Student: The target is a PH domain-containing protein from Tanacetum cinerariifolium, with this sequence: MLFRDRRAHAHTRLLMEAEARMSREAWTRAINACDLVHGEVISLRTNVLGQIPEIRELQAADRRRQTVISELLRLEHRRSRETSESRTALQGQITALQAQVTALQAQVASLQGLARDPTHPEPLEEAGGSA

The starting minibinder is: GKEEEAIEAFAQIAELVAEFAKALKKYVKTKERALESLRKLLKTTDPEEQEEYIKEFERLLKRLEKIAKKIERIKKELIKTGEKRDELMEELE

Predicted complex (target, then binder):
């Protein structure tokens, strides 16, 4: 009896440790994604929305309007490069998070099975081994 | 017991990660729309079209700000639930 209980508890602990590692990776990804998103939103507000009142006021002064539009085109070109890099980074985080959801859900199901019958553990799935 | 509470925390974490990924995907799509609206603004010299694209960009930027707040809330809940899970696991030692 005691050997079966200890084996079941050891198996449960291994599964919980693997799940915990994966969830810590997930919240690290969430932190990085939030920082990137907040930085992008601030940049859009500061660099683009902040110049809109000037565009509206310069309609009668065509030369100044063209200068402001030219500066925005230059900023848009820089922003386009940064946006492509940000899109790639965010899509990578989305893909990784979706994979972690699948693995986390499978491990939760295994843990729930162990809670009902700890003497017959399910096979342990390896939490994502990333390199 | 504590083991069941830990398993419930794991389940909640999986749901929070799924919600975060979904919201982040919506952020990317909404940002693409906002940048297209800006691109159209920079190509037109018609004041009526300029005003149309400015209003569209302002609407989409407000939506991006709402999504950024949503992912921040999910991130905070994810960290809080993960810390609770870690405490429960230490108690199971």
């Amino acid at each position: 009896m005691l050997f079966r209980d200890r084996r079941a508890h050891a198996h449960t602990r291994l599964l919980m440790e693997a799940e915990a590692r994966m969830s810590r990776e997930a919240w690290t990804r969430a932190i990085n994604a939030c920082d990137l998103v907040h930085g992008e939103v601030i940049s859009l507000r500061t660099n683009v929305l902040g110049q809109i009142p000037e565009i509206r006021e310069l309609q009668a002064a065509d030369r100044r309007r063209q200068t402001v539009i030219s500066e925005l085109l230059r900023l848009e070109h820089r922003r386009s490069r940064e946006t492509s890099e940000s899109r790639t980074a965010l899509q990578g985080q989305i893909t990784a998070l979706q994979a972690q959801v699948t693995a986390l859900q499978a491990q939760v199901a295994s843990l729930q099975g162990l809670a009902r019958d700890p003497t017959h553990p399910e096979p342990l799935e390896e939490a994502g081994g990333s390199a | 017991g504590k083991e069941e509470e830990a398993i419930e925390a794991f389940a909640q974490i999986a749901e929070l990660v799924a919600e975060f990924a979904k919201a982040l995907k919506k952020y990317v799509k909404t940002k693409e729309r906002a940048l297209e609206s800006l691109r159209k603004l920079l190509k037109t010299t018609d004041p009526e079209e300029q005003e149309e694209y400015i209003k569209e960009f302002e609407r989409l930027l407000k939506r991006l700000e709402k999504i950024a707040k949503k992912i921040e809330r999910i991130k905070k809940e994810l960290i809080k639930t993960g810390e609770k899970r870690d405490e429960l696991m230490e108690e199971l030692e």

All structures and binding effects here are computed, not measured.

What happens with glycine in place of the binder's Ala11?

Tutor: It is predicted to be harmless. Ala11, in the binder's first helix, rests against the target's Val108, which glycine only grazes. That methyl contact seems dispensable. The starting design remains the template, the best so far.

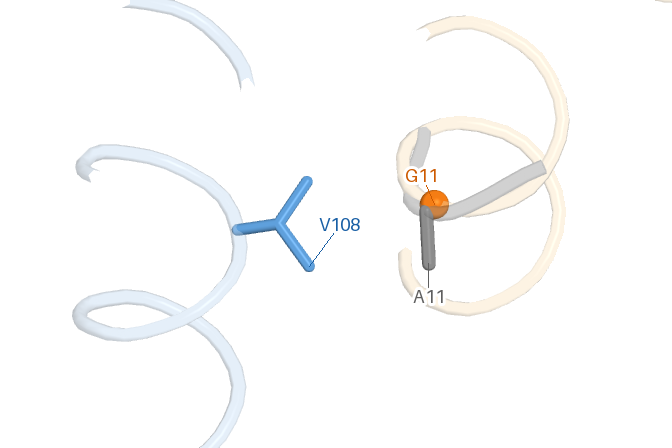
Glycine in place of Ala11 near the target's Val108, with the old side chain gray, the new one orange and target residues blue. Each close-up shows one of several predicted models, with close polar atoms joined by dashes; the discussion ignores those that don't recur across predictions.

Student: And tryptophan in place of Leu42?

Tutor: The prediction is neutral, so the template stays. Leu42, late in the first helix, lies against the target's Leu72 and Leu73. Tryptophan gives up both and merely brushes the target's Ile55, so this hydrophobic patch apparently matters little here.

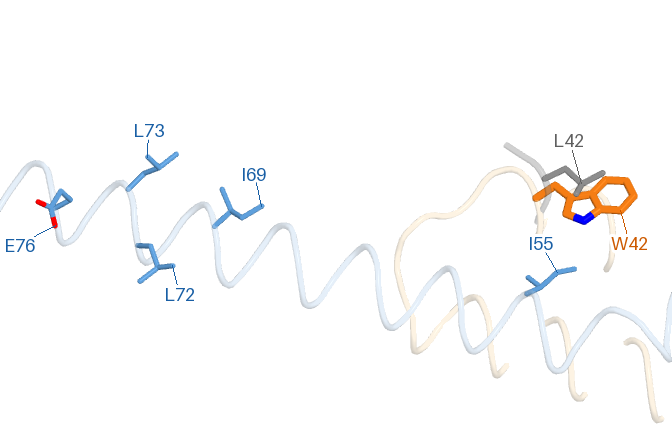
Tryptophan in place of Leu42, with the target's Ile55, Leu72 and Leu73.

Student: What about arginine in place of Ala18, with phenylalanine in place of Leu92?

Tutor: The pair is predicted to be harmless but is not kept. Arginine retains alanine's contact with the target's Val101. At the end of the second helix, phenylalanine extends leucine's contact with the target's Met16 to His9 and Thr12, while the binder's Ile7 loses Met16. Touching more surface need not improve a design.

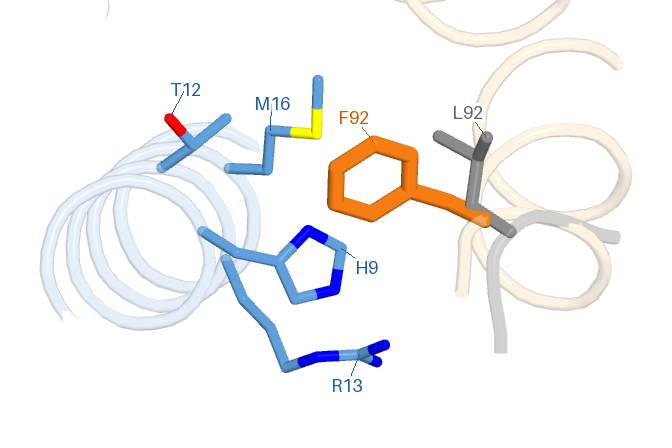
Phenylalanine in place of Leu92, with the target's His9, Thr12 and Met16.

Student: Suppose we put glycine in place of Ala18 and aspartate in place of Glu65?

Tutor: There is no predicted gain or loss, and the template stands. Glycine hardly reaches the target's Val101. In the second helix, the shorter aspartate loses glutamate's contact with the target's Val41 but preserves the salt bridge to Arg45, so either acid appears to serve.

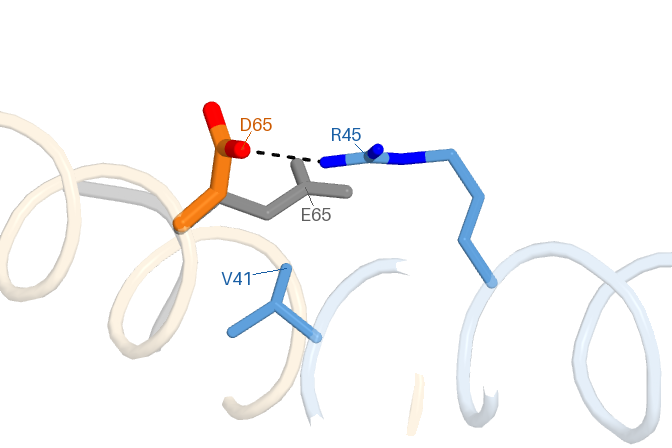
Aspartate in place of Glu65, with the target's Val41 and Arg45.

Student: How about leucine in place of Ala6 and tryptophan in place of Phe20?

Tutor: That candidate is a predicted loss and is dropped. Ala6 only skims the target's Met16, while Phe20 nestles among its Ala30, Ala33, Cys34 and Leu97. The candidate cannot be placed reliably on the target, so its contacts are unknown. Tryptophan may be too bulky, but Leu6 could also be responsible.

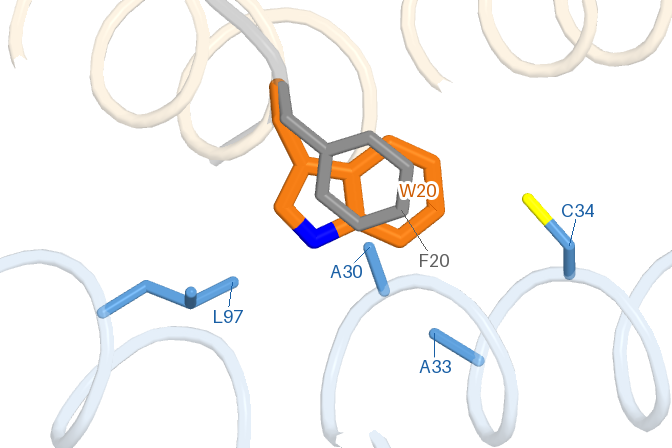
Tryptophan in place of Phe20, overlaid on the template's pose, with the target's Ala30, Ala33, Cys34 and Leu97.

Student: What comes of lysine in place of Pro47 and leucine in place of Phe57?

Tutor: A predicted gain, and the template now carries both. Pro47, at the start of the second helix, grazes the target's Gln59, whereas lysine makes no lasting contact. Leucine keeps phenylalanine's contact with the target's Val48 but lets go of Leu44. Elsewhere, the binder's Val17, Leu38 and Leu41 gain contacts, while its Glu58 and Leu61 lose some. The helices may settle better, though neither mutation can be credited alone.

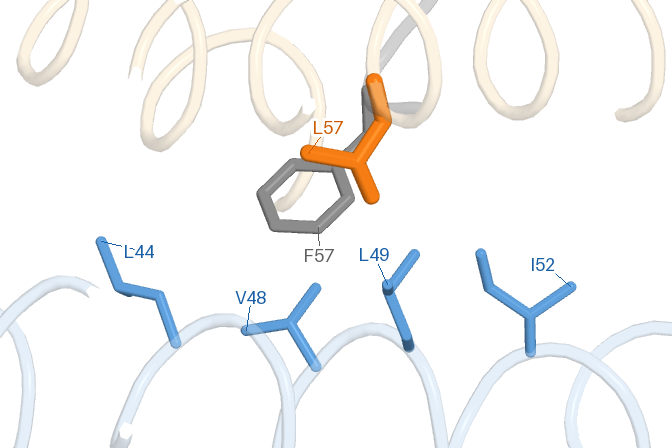
Leucine in place of Phe57, with the target's Leu44 and Val48.

Student: And tyrosine in place of Leu64?

Tutor: This is predicted to be harmful, so leucine stays. Leu64, in the second helix, scarcely meets the target's Val41 and Leu44, and tyrosine presses against both. However, the binder's Val17, Leu24 and Leu38 lose contacts, even as others form. Perhaps the ring shifts the binder out of a better fit.

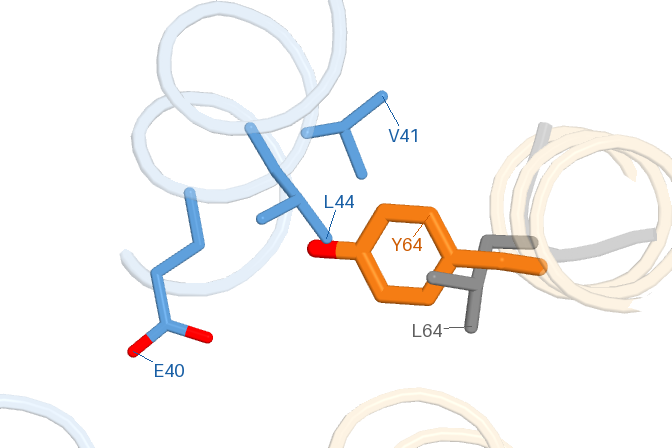
Tyrosine in place of Leu64, with the target's Val41 and Leu44.

Student: What about threonine in place of Ala18 and phenylalanine in place of Leu24?

Tutor: Together they are predicted to be harmless, leaving the template unchanged. Threonine touches the target's Val101 more lightly than alanine does. Midway along the first helix, phenylalanine keeps leucine's contacts with the target's Leu90 and Ile94 and trades Ala33 for Val37. This hydrophobic patch evidently has room for a ring.

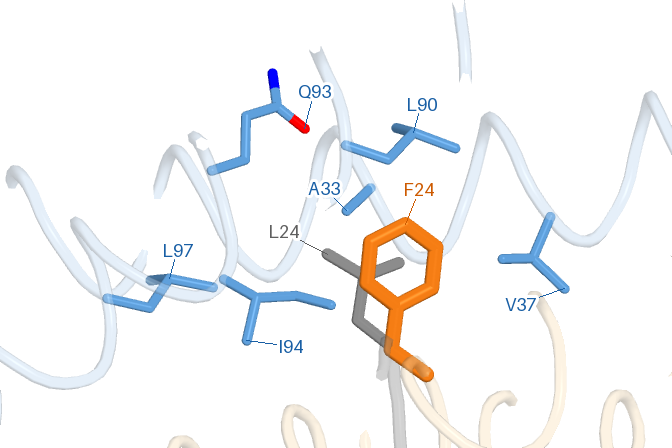
Phenylalanine in place of Leu24, with the target's Ala33, Val37, Leu90 and Ile94.

Student: How does tyrosine in place of Lys31 fare, with tyrosine in place of Leu57?

Tutor: The result is a predicted loss, and neither is kept. Lys31, in the first helix, forms a salt bridge with the target's Glu40 and a hydrogen bond with Ser86. Tyrosine forfeits both, lying instead against the target's Glu40, Leu44, Thr83 and Arg87. The binder's Tyr57 keeps the target's Val48 and adds Ile52. Losing the charge pairing is a plausible cause, but either tyrosine could contribute.

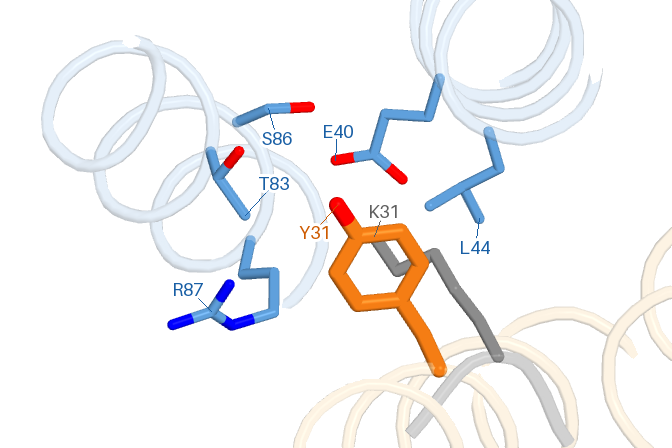
Tyrosine in place of Lys31, with the target's Glu40, Thr83, Ser86 and Arg87.

Student: And serine in place of Asp46?

Tutor: It is predicted to be helpful, and Ser46 joins the template. The position lies in the loop between the binder's helices, and neither side chain stays in touch with the target. The contacts do not explain the gain; an effect on the loop's shape or charge is only a guess.

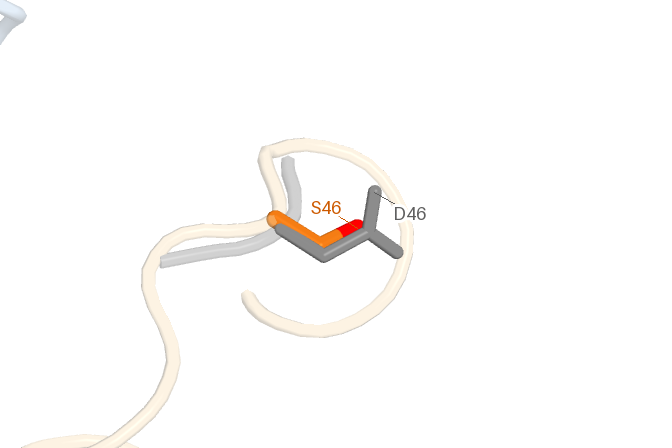
Serine in place of Asp46, with no target residue near enough to show.

Student: What does methionine in place of Glu72 do?

Tutor: It brings a large predicted loss and is discarded. In the second helix, glutamate just brushes the target's Cys34, and methionine just brushes His38. The binder's Ile7, Leu24 and Ile79 lose contacts while others gain some, which hardly accounts for so large an effect. A mostly exposed position may simply suit a charged side chain better.

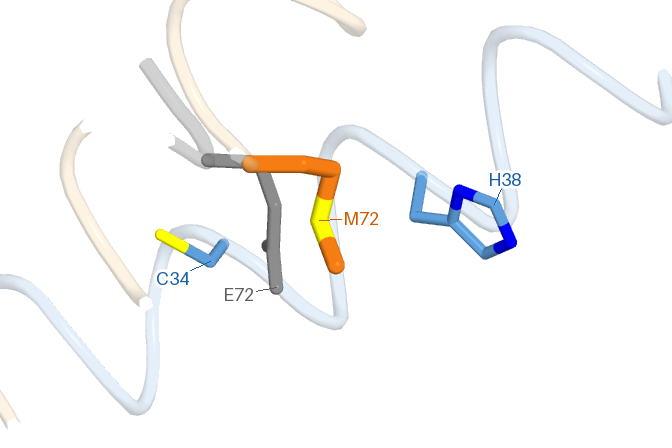
Methionine in place of Glu72, with the target's Cys34 and His38.

Student: How about leucine in place of Ala6 with tyrosine in place of Phe10?

Tutor: That is predicted to be very harmful, so the template holds. Phe10, early in the first helix, sits against the target's Met16, Glu19, Ala20 and Leu111. Tyrosine hydrogen-bonds to the backbone of Met16 but loses Ala20. The binder's Leu6 meets Met16 more fully than alanine does, while its Ile7 and Leu92 lose that contact. Crowding by either newcomer could be responsible.

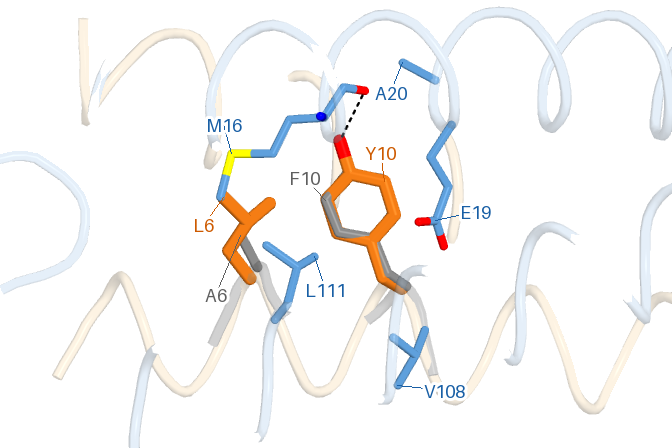
Tyrosine in place of Phe10 and leucine in place of Ala6, with the target's Met16, Glu19, Ala20 and Leu111.

Student: And leucine in place of Phe10, with serine in place of Thr45?

Tutor: This pair is a predicted loss and is set aside. Leucine keeps the target's Met16 and Glu19 but misses Ala20 and Leu111. In the binder's loop, threonine grazes the target's Arg65 and serine grazes Gln59. Both replacements for Phe10 lose the Ala20 contact, suggesting that phenylalanine fits best, although each comes with another mutation.

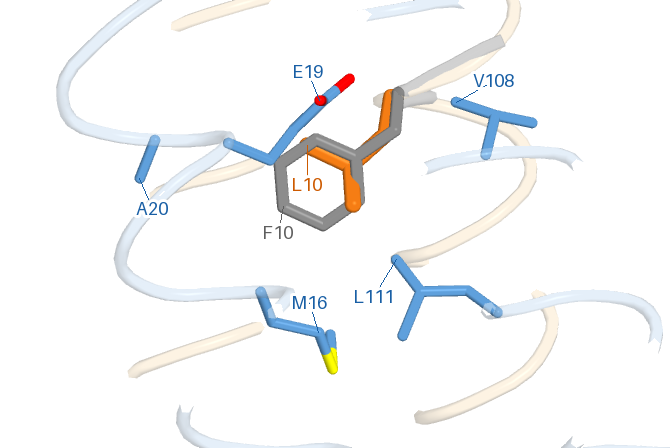
Leucine in place of Phe10, with the target's Met16, Glu19, Ala20 and Leu111.

Student: What about phenylalanine in place of Leu35?

Tutor: It is predicted to be harmful, and Leu35 remains. This first-helix leucine leans on the target's Thr83, and phenylalanine also reaches Leu44 and Arg79. The added contacts do not explain the loss, though a rigid ring may sit awkwardly on this partly polar surface.

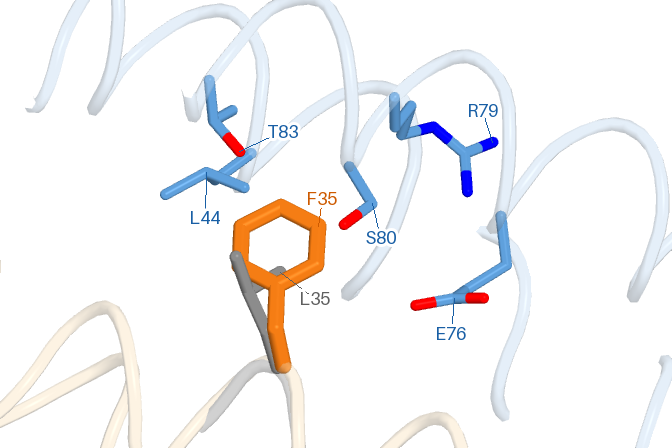
Phenylalanine in place of Leu35, with the target's Leu44, Arg79 and Thr83.

Student: Suppose we combine phenylalanine in place of Leu24 with alanine in place of Ile71?

Tutor: The combination is predicted to be helpful and becomes the template. Phenylalanine keeps the target's Ala33 and Ile94, and exchanges Leu90 for Val37. In the second helix, alanine largely withdraws from the target's Cys34 and Val37, which isoleucine covers. Shrinking one side chain may make room for the other beside Val37. Phe24 brings no gain alongside Thr18, but Ala71 is never tried alone, so the credit stays with the pair.

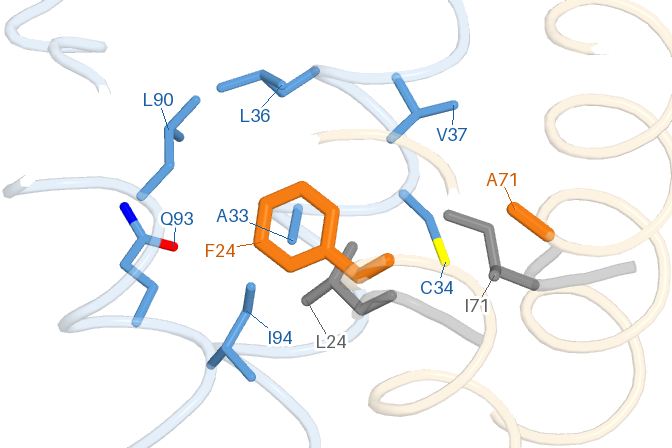
Phenylalanine in place of Leu24 and alanine in place of Ile71, with the target's Ala33, Cys34, Val37 and Ile94.

Student: And tyrosine in place of Phe20?

Tutor: The predicted loss is large, so phenylalanine stays. Tyrosine keeps the contacts with the target's Ala30, Ala33, Cys34 and Leu97, and adds hydrogen bonds to the backbone of Ala33 and Cys34. Those probably cannot repay the cost of fitting a hydroxyl into a snug, nonpolar site. The earlier tryptophan candidate is consistent with limited room here.

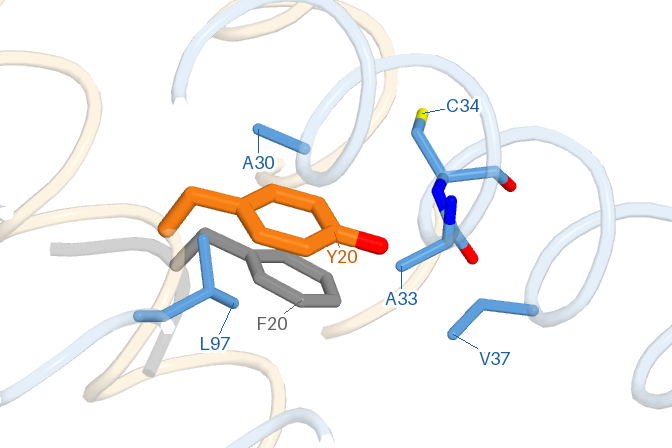
Tyrosine in place of Phe20, with the target's Ala30, Ala33, Cys34 and Leu97.

Student: What about alanine in place of Val17 and methionine in place of Leu78?

Tutor: They are predicted to be strongly harmful, and neither is adopted. Val17, in the first helix, fits against the target's Ala26 and Val101, whereas alanine only skims Val101 and Leu104. Leu78, in the second, contacts the target's Trp27 and Ile31 and has a backbone hydrogen bond with Trp27. Methionine still touches Trp27 and gains Ala26, but loses that bond and Ile31. Either mutation could loosen this hydrophobic region.

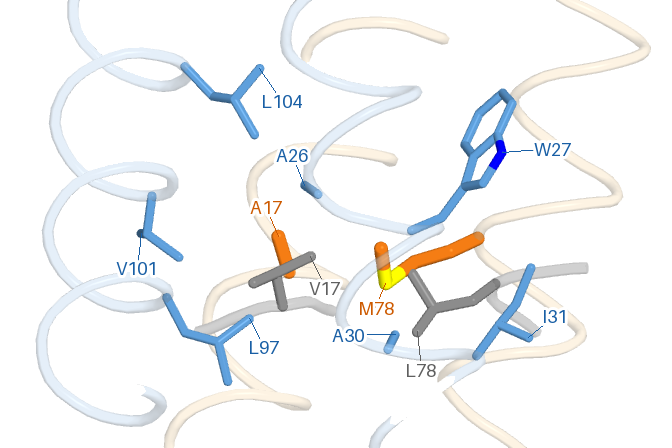
Methionine in place of Leu78 and alanine in place of Val17, with the target's Ala26, Trp27, Ile31 and Val101.

Student: Which design is best overall?

Tutor: The one carrying Phe24, Ser46, Lys47, Leu57 and Ala71. It is a large predicted gain over the start, and its interface is modelled with confidence.

Its sequence is: GKEEEAIEAFAQIAELVAEFAKAFKKYVKTKERALESLRKLLKTTSKEEQEEYIKELERLLKRLEKIAKKAERIKKELIKTGEKRDELMEELE

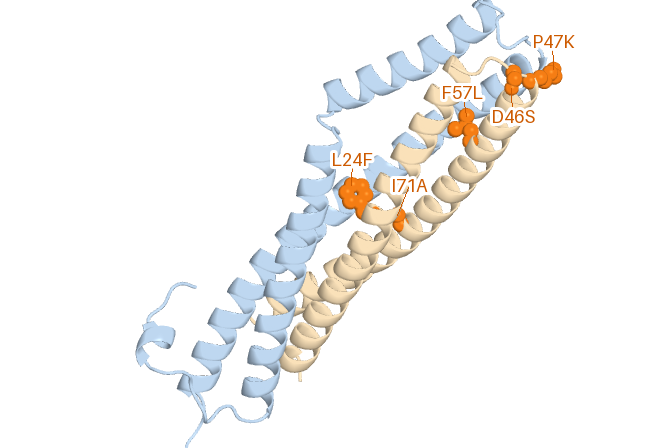
The final complex, with the target pale blue, the binder pale orange and side chains that differ from the start as orange spheres.

Student: So what does this target want from a binder?

Tutor: The predictions favor a closely fitted hydrophobic stripe along the first helix: Phe10 against the target's Met16, Ala20 and Leu111, Val17 against its Ala26 and Val101, and Phe20 among its Ala30, Ala33, Cys34 and Leu97. They also favor Phe24 beside the target's Val37, paired with a small Ala71. On the second helix, leucines suit position 57, by the target's Val48, and position 78, by its Trp27 and Ile31. Several of these preferences rest on paired mutations.

Charges complement the stripe, with the binder's Lys31 facing the target's Glu40 and an acid at position 65 facing its Arg45. Away from close contact, the predictions favor Ser46 and Glu72, while positions 11, 18 and 92 appear tolerant.

They disfavor tyrosine at position 20, aromatic rings at 35 and 64, methionine at 72 and, less certainly, replacing Phe10 or enlarging Ala6. Here a good fit appears to count for more than extra contacts or hydrogen bonds.